# Mutating a minibinder against a PemK/MazF family toxin

The target is a type II toxin-antitoxin system PemK/MazF family toxin from a Deltaproteobacteria bacterium.

Target sequence: MPVGVPRRWHVYVVDREPRVGTKPGKQRPCLAIQPVEFGEAGLRSTVVLPTTTRLVRGEAFPLRVRVPAGVCRLAKDSDILIDQILARDNDLFRKDLGILPEGLQQEVRSALTEFLDLA

Starting binder sequence: NEEEYFSDSQYEALAAIARRAIDYIFKDDPEKREEFMKKVNELEEKKAPVSEMQEFAMVVIVLYAIKENQ

Predicted complex (target, then binder):
Amino acid sequence: MPVGVPRRWHVYVVDREPRVGTKPGKQRPCLAIQPVEFGEAGLRSTVVLPTTTRLVRGEAFPLRVRVPAGVCRLAKDSDILIDQILARDNDLFRKDLGILPEGLQQEVRSALTEFLDLA
Amino acid sequence: NEEEYFSDSQYEALAAIARRAIDYIFKDDPEKREEFMKKVNELEEKKAPVSEMQEFAMVVIVLYAIKENQ
Repeated sequence: MPVGVPRRWHVYVVDREPRVGTKPGKQRPCLAIQPVEFGEAGLRSTVVLPTTTRLVRGEAFPLRVRVPAGVCRLAKDSDILIDQILARDNDLFRKDLGILPEGLQQEVRSALTEFLDLA
Repeated sequence: NEEEYFSDSQYEALAAIARRAIDYIFKDDPEKREEFMKKVNELEEKKAPVSEMQEFAMVVIVLYAIKENQ
């Protein structure tokens, strides 16, 4: 089932970049931070923050926000990568993993604020 | 060298959404609010390519997401 227009604060399985040619696409969970109204009005890309299961030890704020396994159906502990803001074509969004809990939404907002020096 | 464009109704809808976001982001900074409003008006008037609209939208979207932290 297509996911439709991606919704803000939902985590989605997103194809990294399906290549024309020989390599299978790679998928990763990404947090959508774009209000749905932009896509509903016709914008065909959605702004996301990707995740990684390659965790770091020690201080990660503001570059990472930890999402425990089980949240948004994630199989493993993951970090949202605050410094890797990017847009992905809506056609690359494969599955809605659910909405990020509000406490984690707040952590992401705080990390973005600190990373961009907008306190 | 091929640019994509929105329909007229899409430009109107996107501009309206961006203006609402800009009002919220810069409710306490009328100089910045006016600066961003002028940019939206410019992009709508010239019917900017989708690529240019996406670049501006990304800035607005990130600022909007951050503003709710304040």

Every structure and change in binding described here comes from computation, not measurement.

## Trial 1: I66→V

What does I66→V, in the binder's third helix, do to the starting design?

Predicted binding is stronger, and this design becomes the running best. The starting binder cannot be placed reliably on the target, whereas V66 settles against target L112, T113 and L118. Valine suits this largely hydrophobic patch, but with no earlier contacts to compare, its advantage over isoleucine is unexplained.

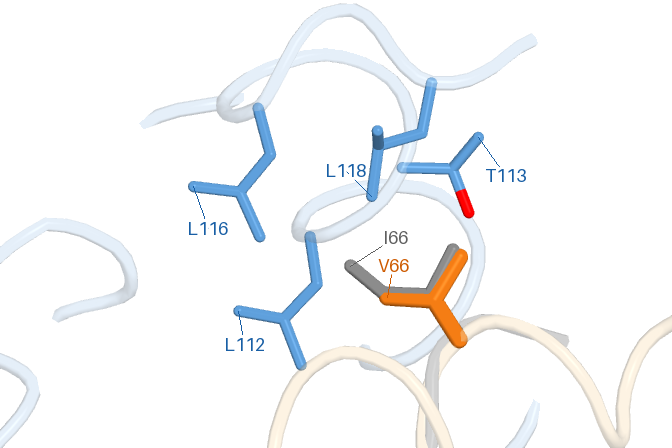
I66→V beside target L112, T113, L116 and L118, with the old side chain gray, the new one orange and the target's residues blue. Dashes in these pictures mark polar contacts in a single prediction; only those that persist from model to model count as bonds in the text.

## Trial 2: M58→K

How does the running best respond to M58→K, also in the third helix?

It ranks lower with this mutation. M58 lies against target V47, L86 and A87, while the lysine version has no dependable placement. Lysine is similarly long and flexible, but its charge is probably unwelcome among these nonpolar residues.

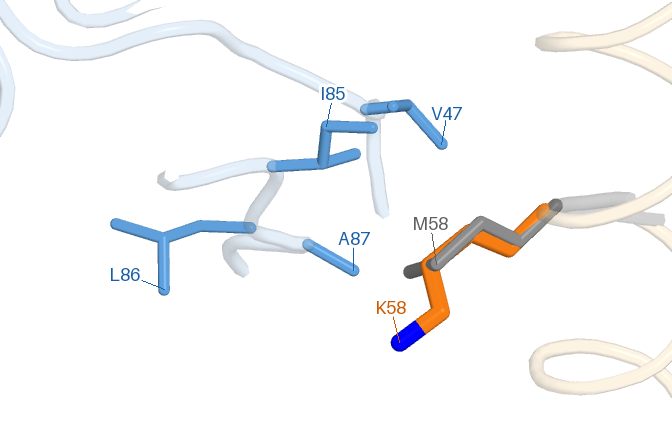
M58→K with target V47, I85, L86 and A87.

## Trial 3: A18→F

What follows from A18→F in the binder's first helix?

Predicted binding is much stronger, so F18 joins V66 in the running best. Alanine makes no lasting contact, but the phenylalanine ring reaches target F38. Elsewhere, the backbone of binder Y5 hydrogen-bonds to target R44, and binder M58 and I61 meet target I85 and I33, respectively. The aromatic pairing may help seat the whole binder.

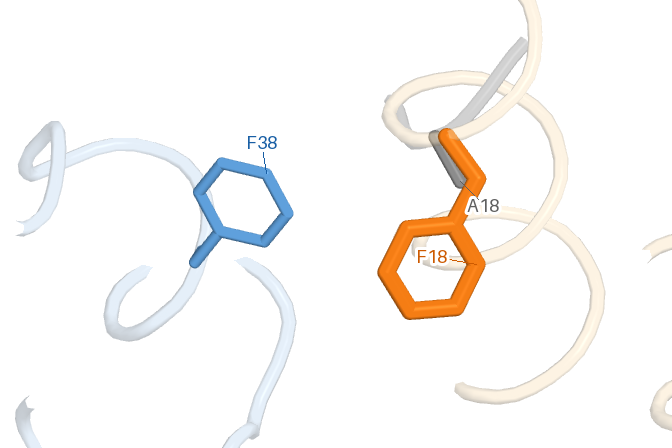
A18→F with target F38.

## Trial 4: E68→R

What is the effect of reversing a charge near the binder's C-terminus with E68→R?

The predicted effect is negative. E68 forms a salt bridge with target R8, whereas arginine finds no regular partner and would be expected to repel R8. Binder I61 also leaves target I33 and P35, and binder N69 loses its hydrogen bond to target Q106.

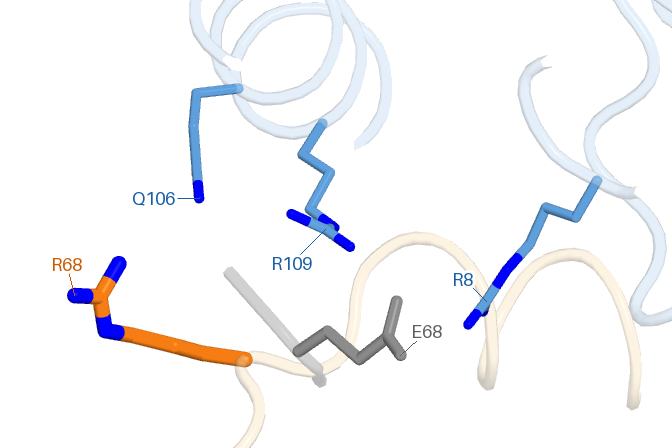
E68→R with target R8, Q106 and R109.

## Trial 5: F6→W/V62→A

How does F6→W/V62→A, spanning the binder's N-terminal loop and third helix, compare with the running best?

It ranks far lower. Beforehand, F6 rests on target L43, and V62 on target I85 and L116; afterward, the binder's position is uncertain. Tryptophan might crowd one site, or alanine underfill the other, but the two effects cannot be separated.

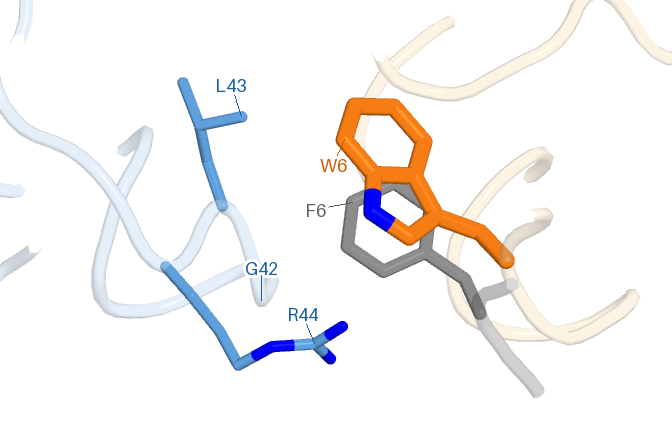
F6→W with target G42, L43 and R44.

## Trial 6: M58→K/E68→W

What happens when two third-helix positions change together in M58→K/E68→W?

Predicted binding is much weaker. K58 keeps methionine's contacts with target V47 and I85 but not L86 and A87. W68 leans on target R109 in place of the salt bridge to R8. Binder Q54 gains a hydrogen bond to target S45, while binder Y5 and N69 lose theirs to target R44 and Q106. Either mutation, or both, could be responsible.

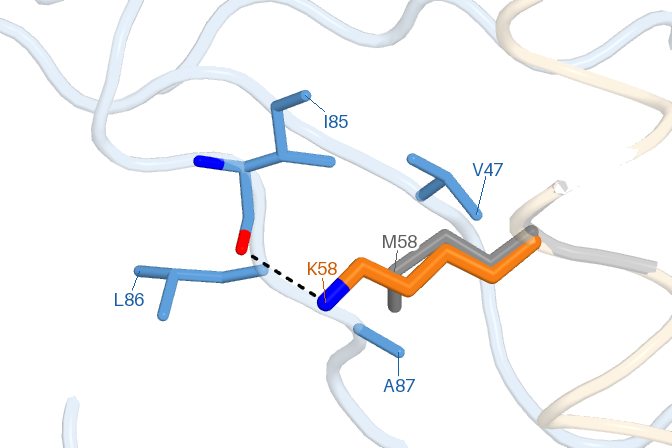
M58→K with target V47, I85, L86 and A87.

## Trial 7: F18→Y/V62→T

Where does the binder rank with the two hydroxyl groups introduced by F18→Y/V62→T?

Far lower than the running best. Y18 still meets target F38, as phenylalanine does. T62 keeps valine's contact with target I85 but loses L116, and binder M58 slips off target A87. Added polarity may be costly on these hydrophobic surfaces, though neither mutation is tested alone.

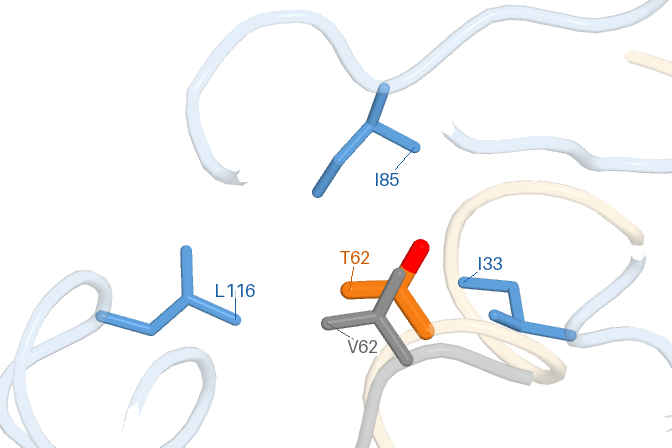
V62→T with target I33, I85 and L116.

## Trial 8: E68→M

How does E68→M, which puts a nonpolar side chain late in the third helix, affect the design?

The predicted effect is strongly negative. Methionine only grazes target R109 and cannot replace glutamate's salt bridge with target R8. Hydrogen bonds from binder Y5 to target R44 and binder N69 to target S110 also disappear. Matching glutamate's approximate length without its charge seems insufficient.

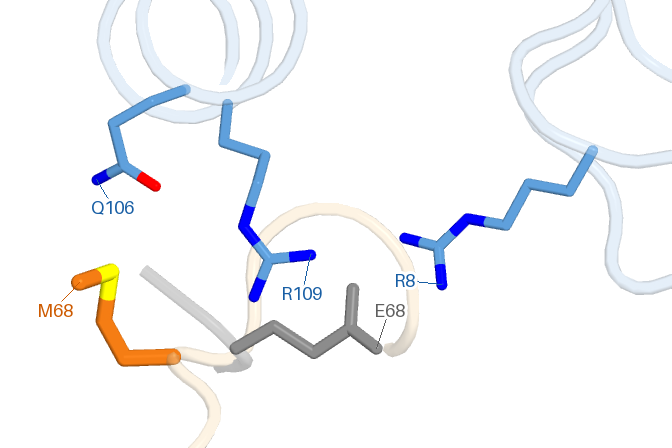
E68→M with target R8, Q106 and R109.

## Trial 9: F6→Q/Q10→N

What comes of F6→Q/Q10→N, in the binder's N-terminal loop and first helix?

This pair ranks much lower. Q6 lacks phenylalanine's hold on target L43. Q10 only brushes target A41 and G42, and the shorter N10 brushes just A41. Target R44 loses both its salt bridge to binder E4 and its hydrogen bond to binder Y5. The loop appears to loosen, although each mutation's share is unknown.

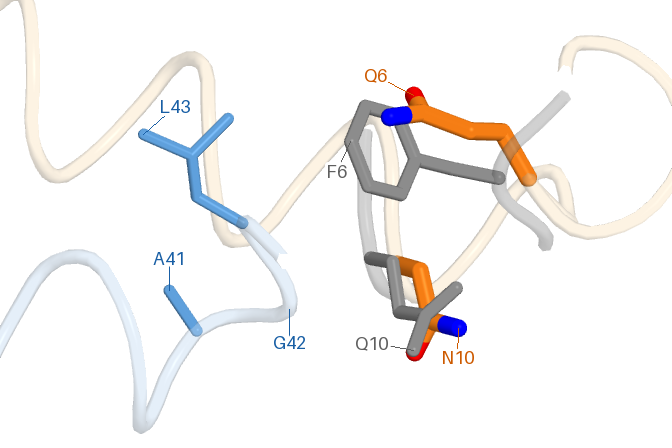
F6→Q/Q10→N with target A41, G42 and L43.

## Trial 10: E4→A

How does the binder fare with E4→A in its N-terminal loop?

Predicted binding becomes far weaker. E4 pairs its negative charge with target R44, which alanine hardly reaches. Binder Y64 picks up a contact with target R8, while binder I61 loses target I33. The size of the drop suggests that the salt bridge helps tether the loop.

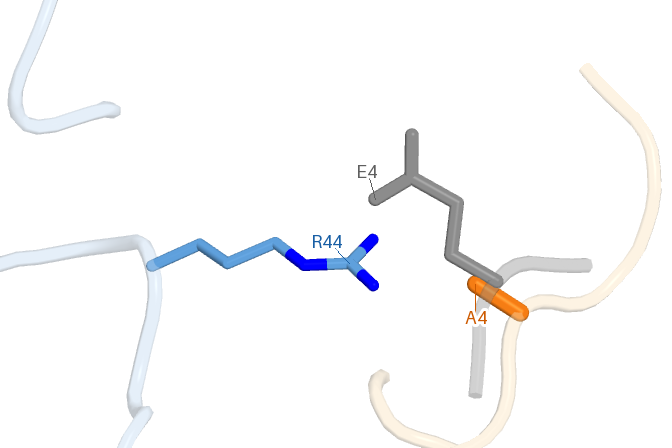
E4→A with target R44.

## Trial 11: E68→N

What does E68→N, a shorter polar side chain in the third helix, do?

The design ranks lower. Asparagine gives up the salt bridge to target R8 and only skims target R109. Binder L63 gains target L118, but binder I61 loses target I33 and P35. Arginine, methionine and asparagine all fall short of glutamate at this position, which points to the negative charge as the useful feature.

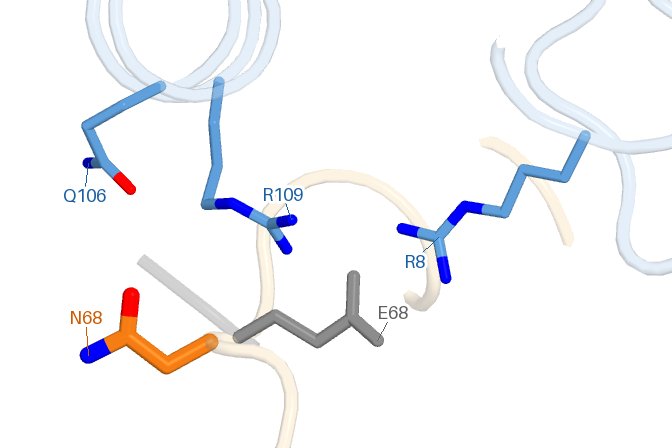
E68→N with target R8, Q106 and R109.

## Trial 12: F6→N

What is the result of F6→N alone in the binder's loop?

Its predicted effect is large and negative. Asparagine does not maintain phenylalanine's contact with target L43, and binder E4 and Y5 both lose their bonds to target R44. In this design, the ring probably helps position its neighbors, and no new contact makes up for its removal.

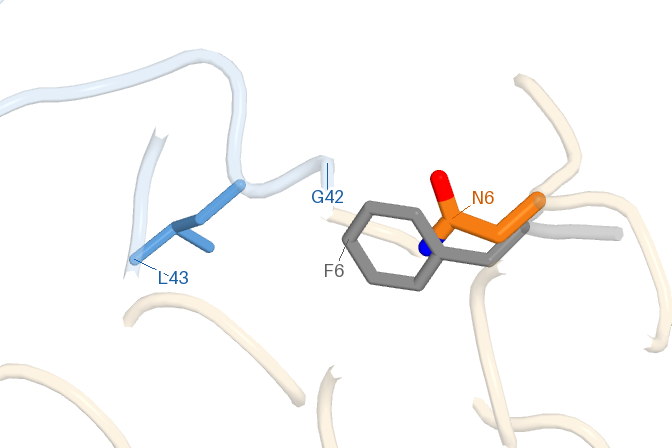
F6→N with target G42 and L43.

## Trial 13: A57→S

How does adding a hydroxyl to the third helix with A57→S turn out?

Predicted binding is weaker. Alanine makes only glancing contact with target L43, and serine sits more fully against it, while binder I61 loses target I33. The contacts give no clear explanation, though a polar group beside leucine may shed water without gaining a hydrogen bond.

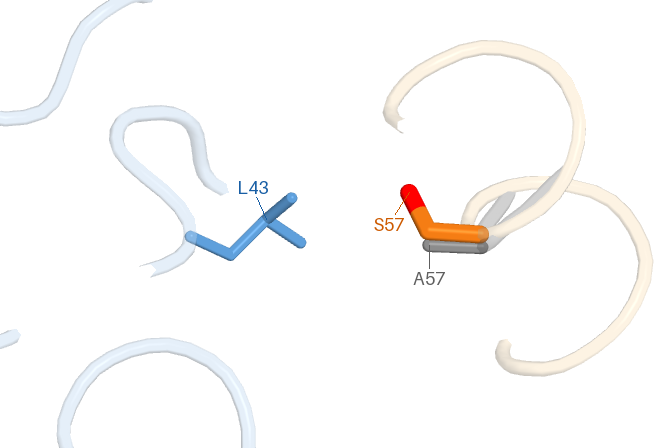
A57→S with target L43.

## Trial 14: Q54→W

Where does Q54→W, a large aromatic residue in the third helix, leave the design?

It ranks far lower. Tryptophan keeps glutamine's contacts with target L43, S45 and A87 and adds V47. However, binder M58 loses target I85, binder I61 loses target I33, and binder Y5 loses its bond to target R44. The bulky ring may gain its own contact by displacing others.

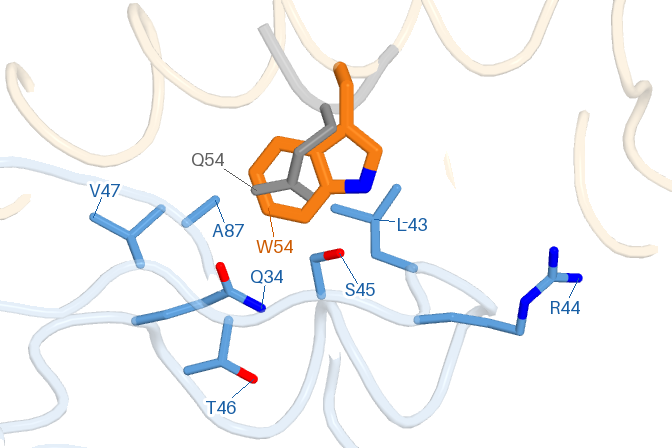
Q54→W with target Q34, L43, R44, S45, V47 and A87.

## Trial 15: Q54→D

And what of Q54→D, a short acidic residue at the same position?

The predicted effect is negative. Aspartate loses target A87 and comes only lightly against target L43 and S45. Binder F6 also leaves L43, and binder Y5's bond to target R44 goes. Together with the tryptophan result, this suggests that a neutral side chain of glutamine's size fits best.

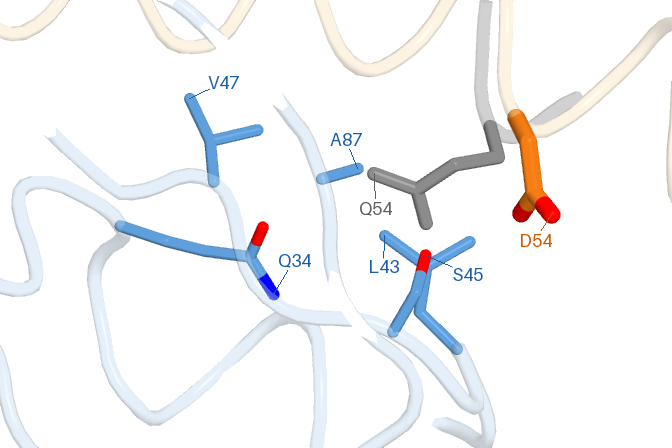
Q54→D with target Q34, L43, S45, V47 and A87.

## Trial 16: L14→I/A65→I

What do isoleucines in the first and third helices, L14→I/A65→I, bring?

Predicted binding is stronger, and both enter the running best. L14 contacts target A41, while I14 extends to G42 and L43 as well. A65 merely grazes target R8, R109 and L112, whereas I65 nestles against I33 and L112.

Binder Q54 also gains hydrogen bonds to target S45 and the R44 backbone, although binder I61, V62 and V66 lose target I33, I85 and L112, respectively. Fuller hydrophobic packing is a plausible cause, but neither isoleucine can be credited alone.

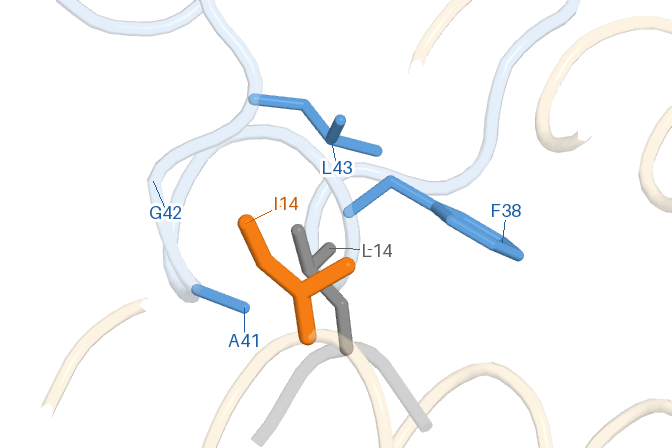
L14→I with target F38, A41, G42 and L43.

## Trial 17: V62→F

How does V62→F in the third helix compare with this running best?

It ranks lower. Valine lies against target L116, and phenylalanine trades that contact for target I85. Both residues are hydrophobic, so shape is the likelier issue. The threonine version also loses L116, consistent with a preference for valine's compact, nonpolar side chain.

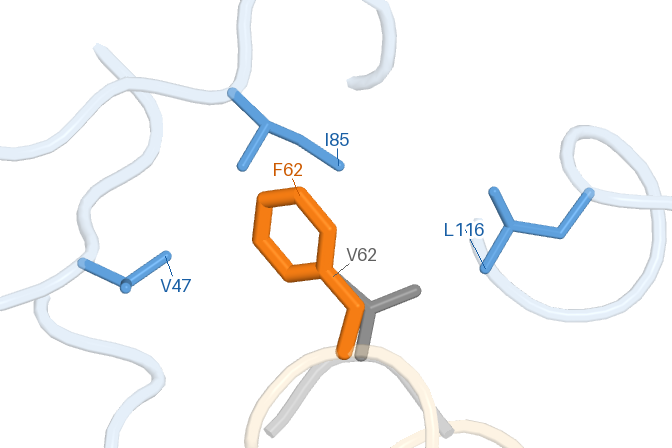
V62→F with target V47, I85 and L116.

## Trial 18: I61→T

What happens with I61→T, a smaller and more polar residue in the third helix?

The predicted effect is positive, and T61 is carried into the running best. Isoleucine contacts target Q34, P35 and F38; threonine keeps Q34 and P35 and exchanges F38 for I33 and V47.

Binder I17 now reaches target E37, and binder F18 reaches target L43. Binder Q54 leaves target L43 and R44 and hydrogen-bonds to target Q34. The smaller side chain may let the helices settle more snugly.

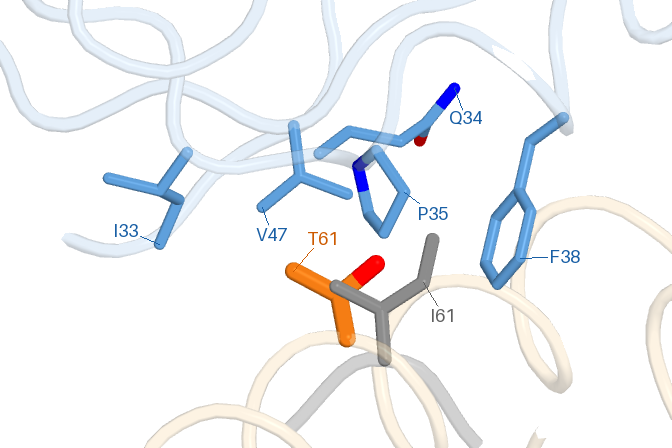
I61→T with target I33, Q34, P35, F38 and V47.

## Trial 19: F6→E

How does the running best take F6→E, an extra acid in the binder's loop?

Predicted binding is essentially unchanged, and F6 stays. Phenylalanine rests on target L43 and R44, while glutamate has no persistent contact. The loop rearranges: binder E3 replaces E4 in the salt bridge to R44, and binder Y5 swaps its backbone hydrogen bond for packing on R44 and a bond to that residue's backbone.

This alternative grip may offset the missing ring. Because the surrounding design has changed since F6→N, glutamate itself may not explain the difference.

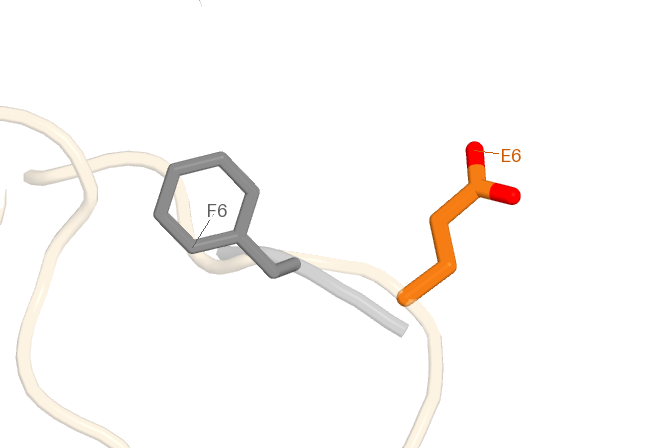
F6→E, with the old binder laid onto the new pose and no target residue close enough to draw.

## What the target wants from a binder

The best design overall comes from trial 18 and carries L14→I/A18→F/I61→T/A65→I/I66→V. It ranks far higher than the starting binder, and its interface is predicted with confidence.

Final binder sequence: NEEEYFSDSQYEAIAAIFRRAIDYIFKDDPEKREEFMKKVNELEEKKAPVSEMQEFAMVVTVLYIVKENQ

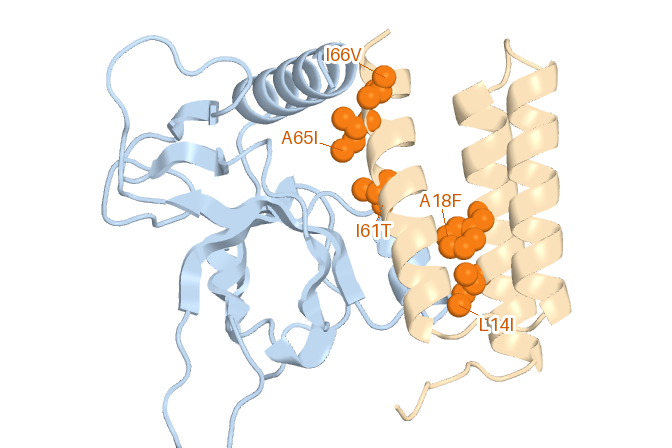
The whole final complex, with the target pale blue, the binder pale orange and the side chains that differ from the start as orange spheres.

The predictions favor a mostly hydrophobic center. In the binder's first helix, an aromatic F18 meets target F38 and L43, flanked by aliphatic I14 and I17. In its third helix, uncharged M58 covers target V47 and I85 through A87, and I65 meets target I33, R109 and L112. Compact side chains are preferred nearby: alanine at binder position 57, threonine at 61, and valine at 62 and 66.

Around that center, the predictions favor acids facing target arginines, with binder E68 at R8 and binder E4 at R44. Neutral amides supply hydrogen bonds, from binder Q54 to target Q34 and binder N69 to target Q106 and T113. Binder F6 appears to support the loop beside target L43, but may be dispensable if the loop holds R44 another way.

The changes to avoid, by these predictions, are losing either salt bridge without a replacement, putting lysine at binder position 58 or tryptophan or aspartate at 54, and enlarging 62 to phenylalanine. An added contact is not enough by itself, since a mutation can touch more of the target while the rest of the interface loosens.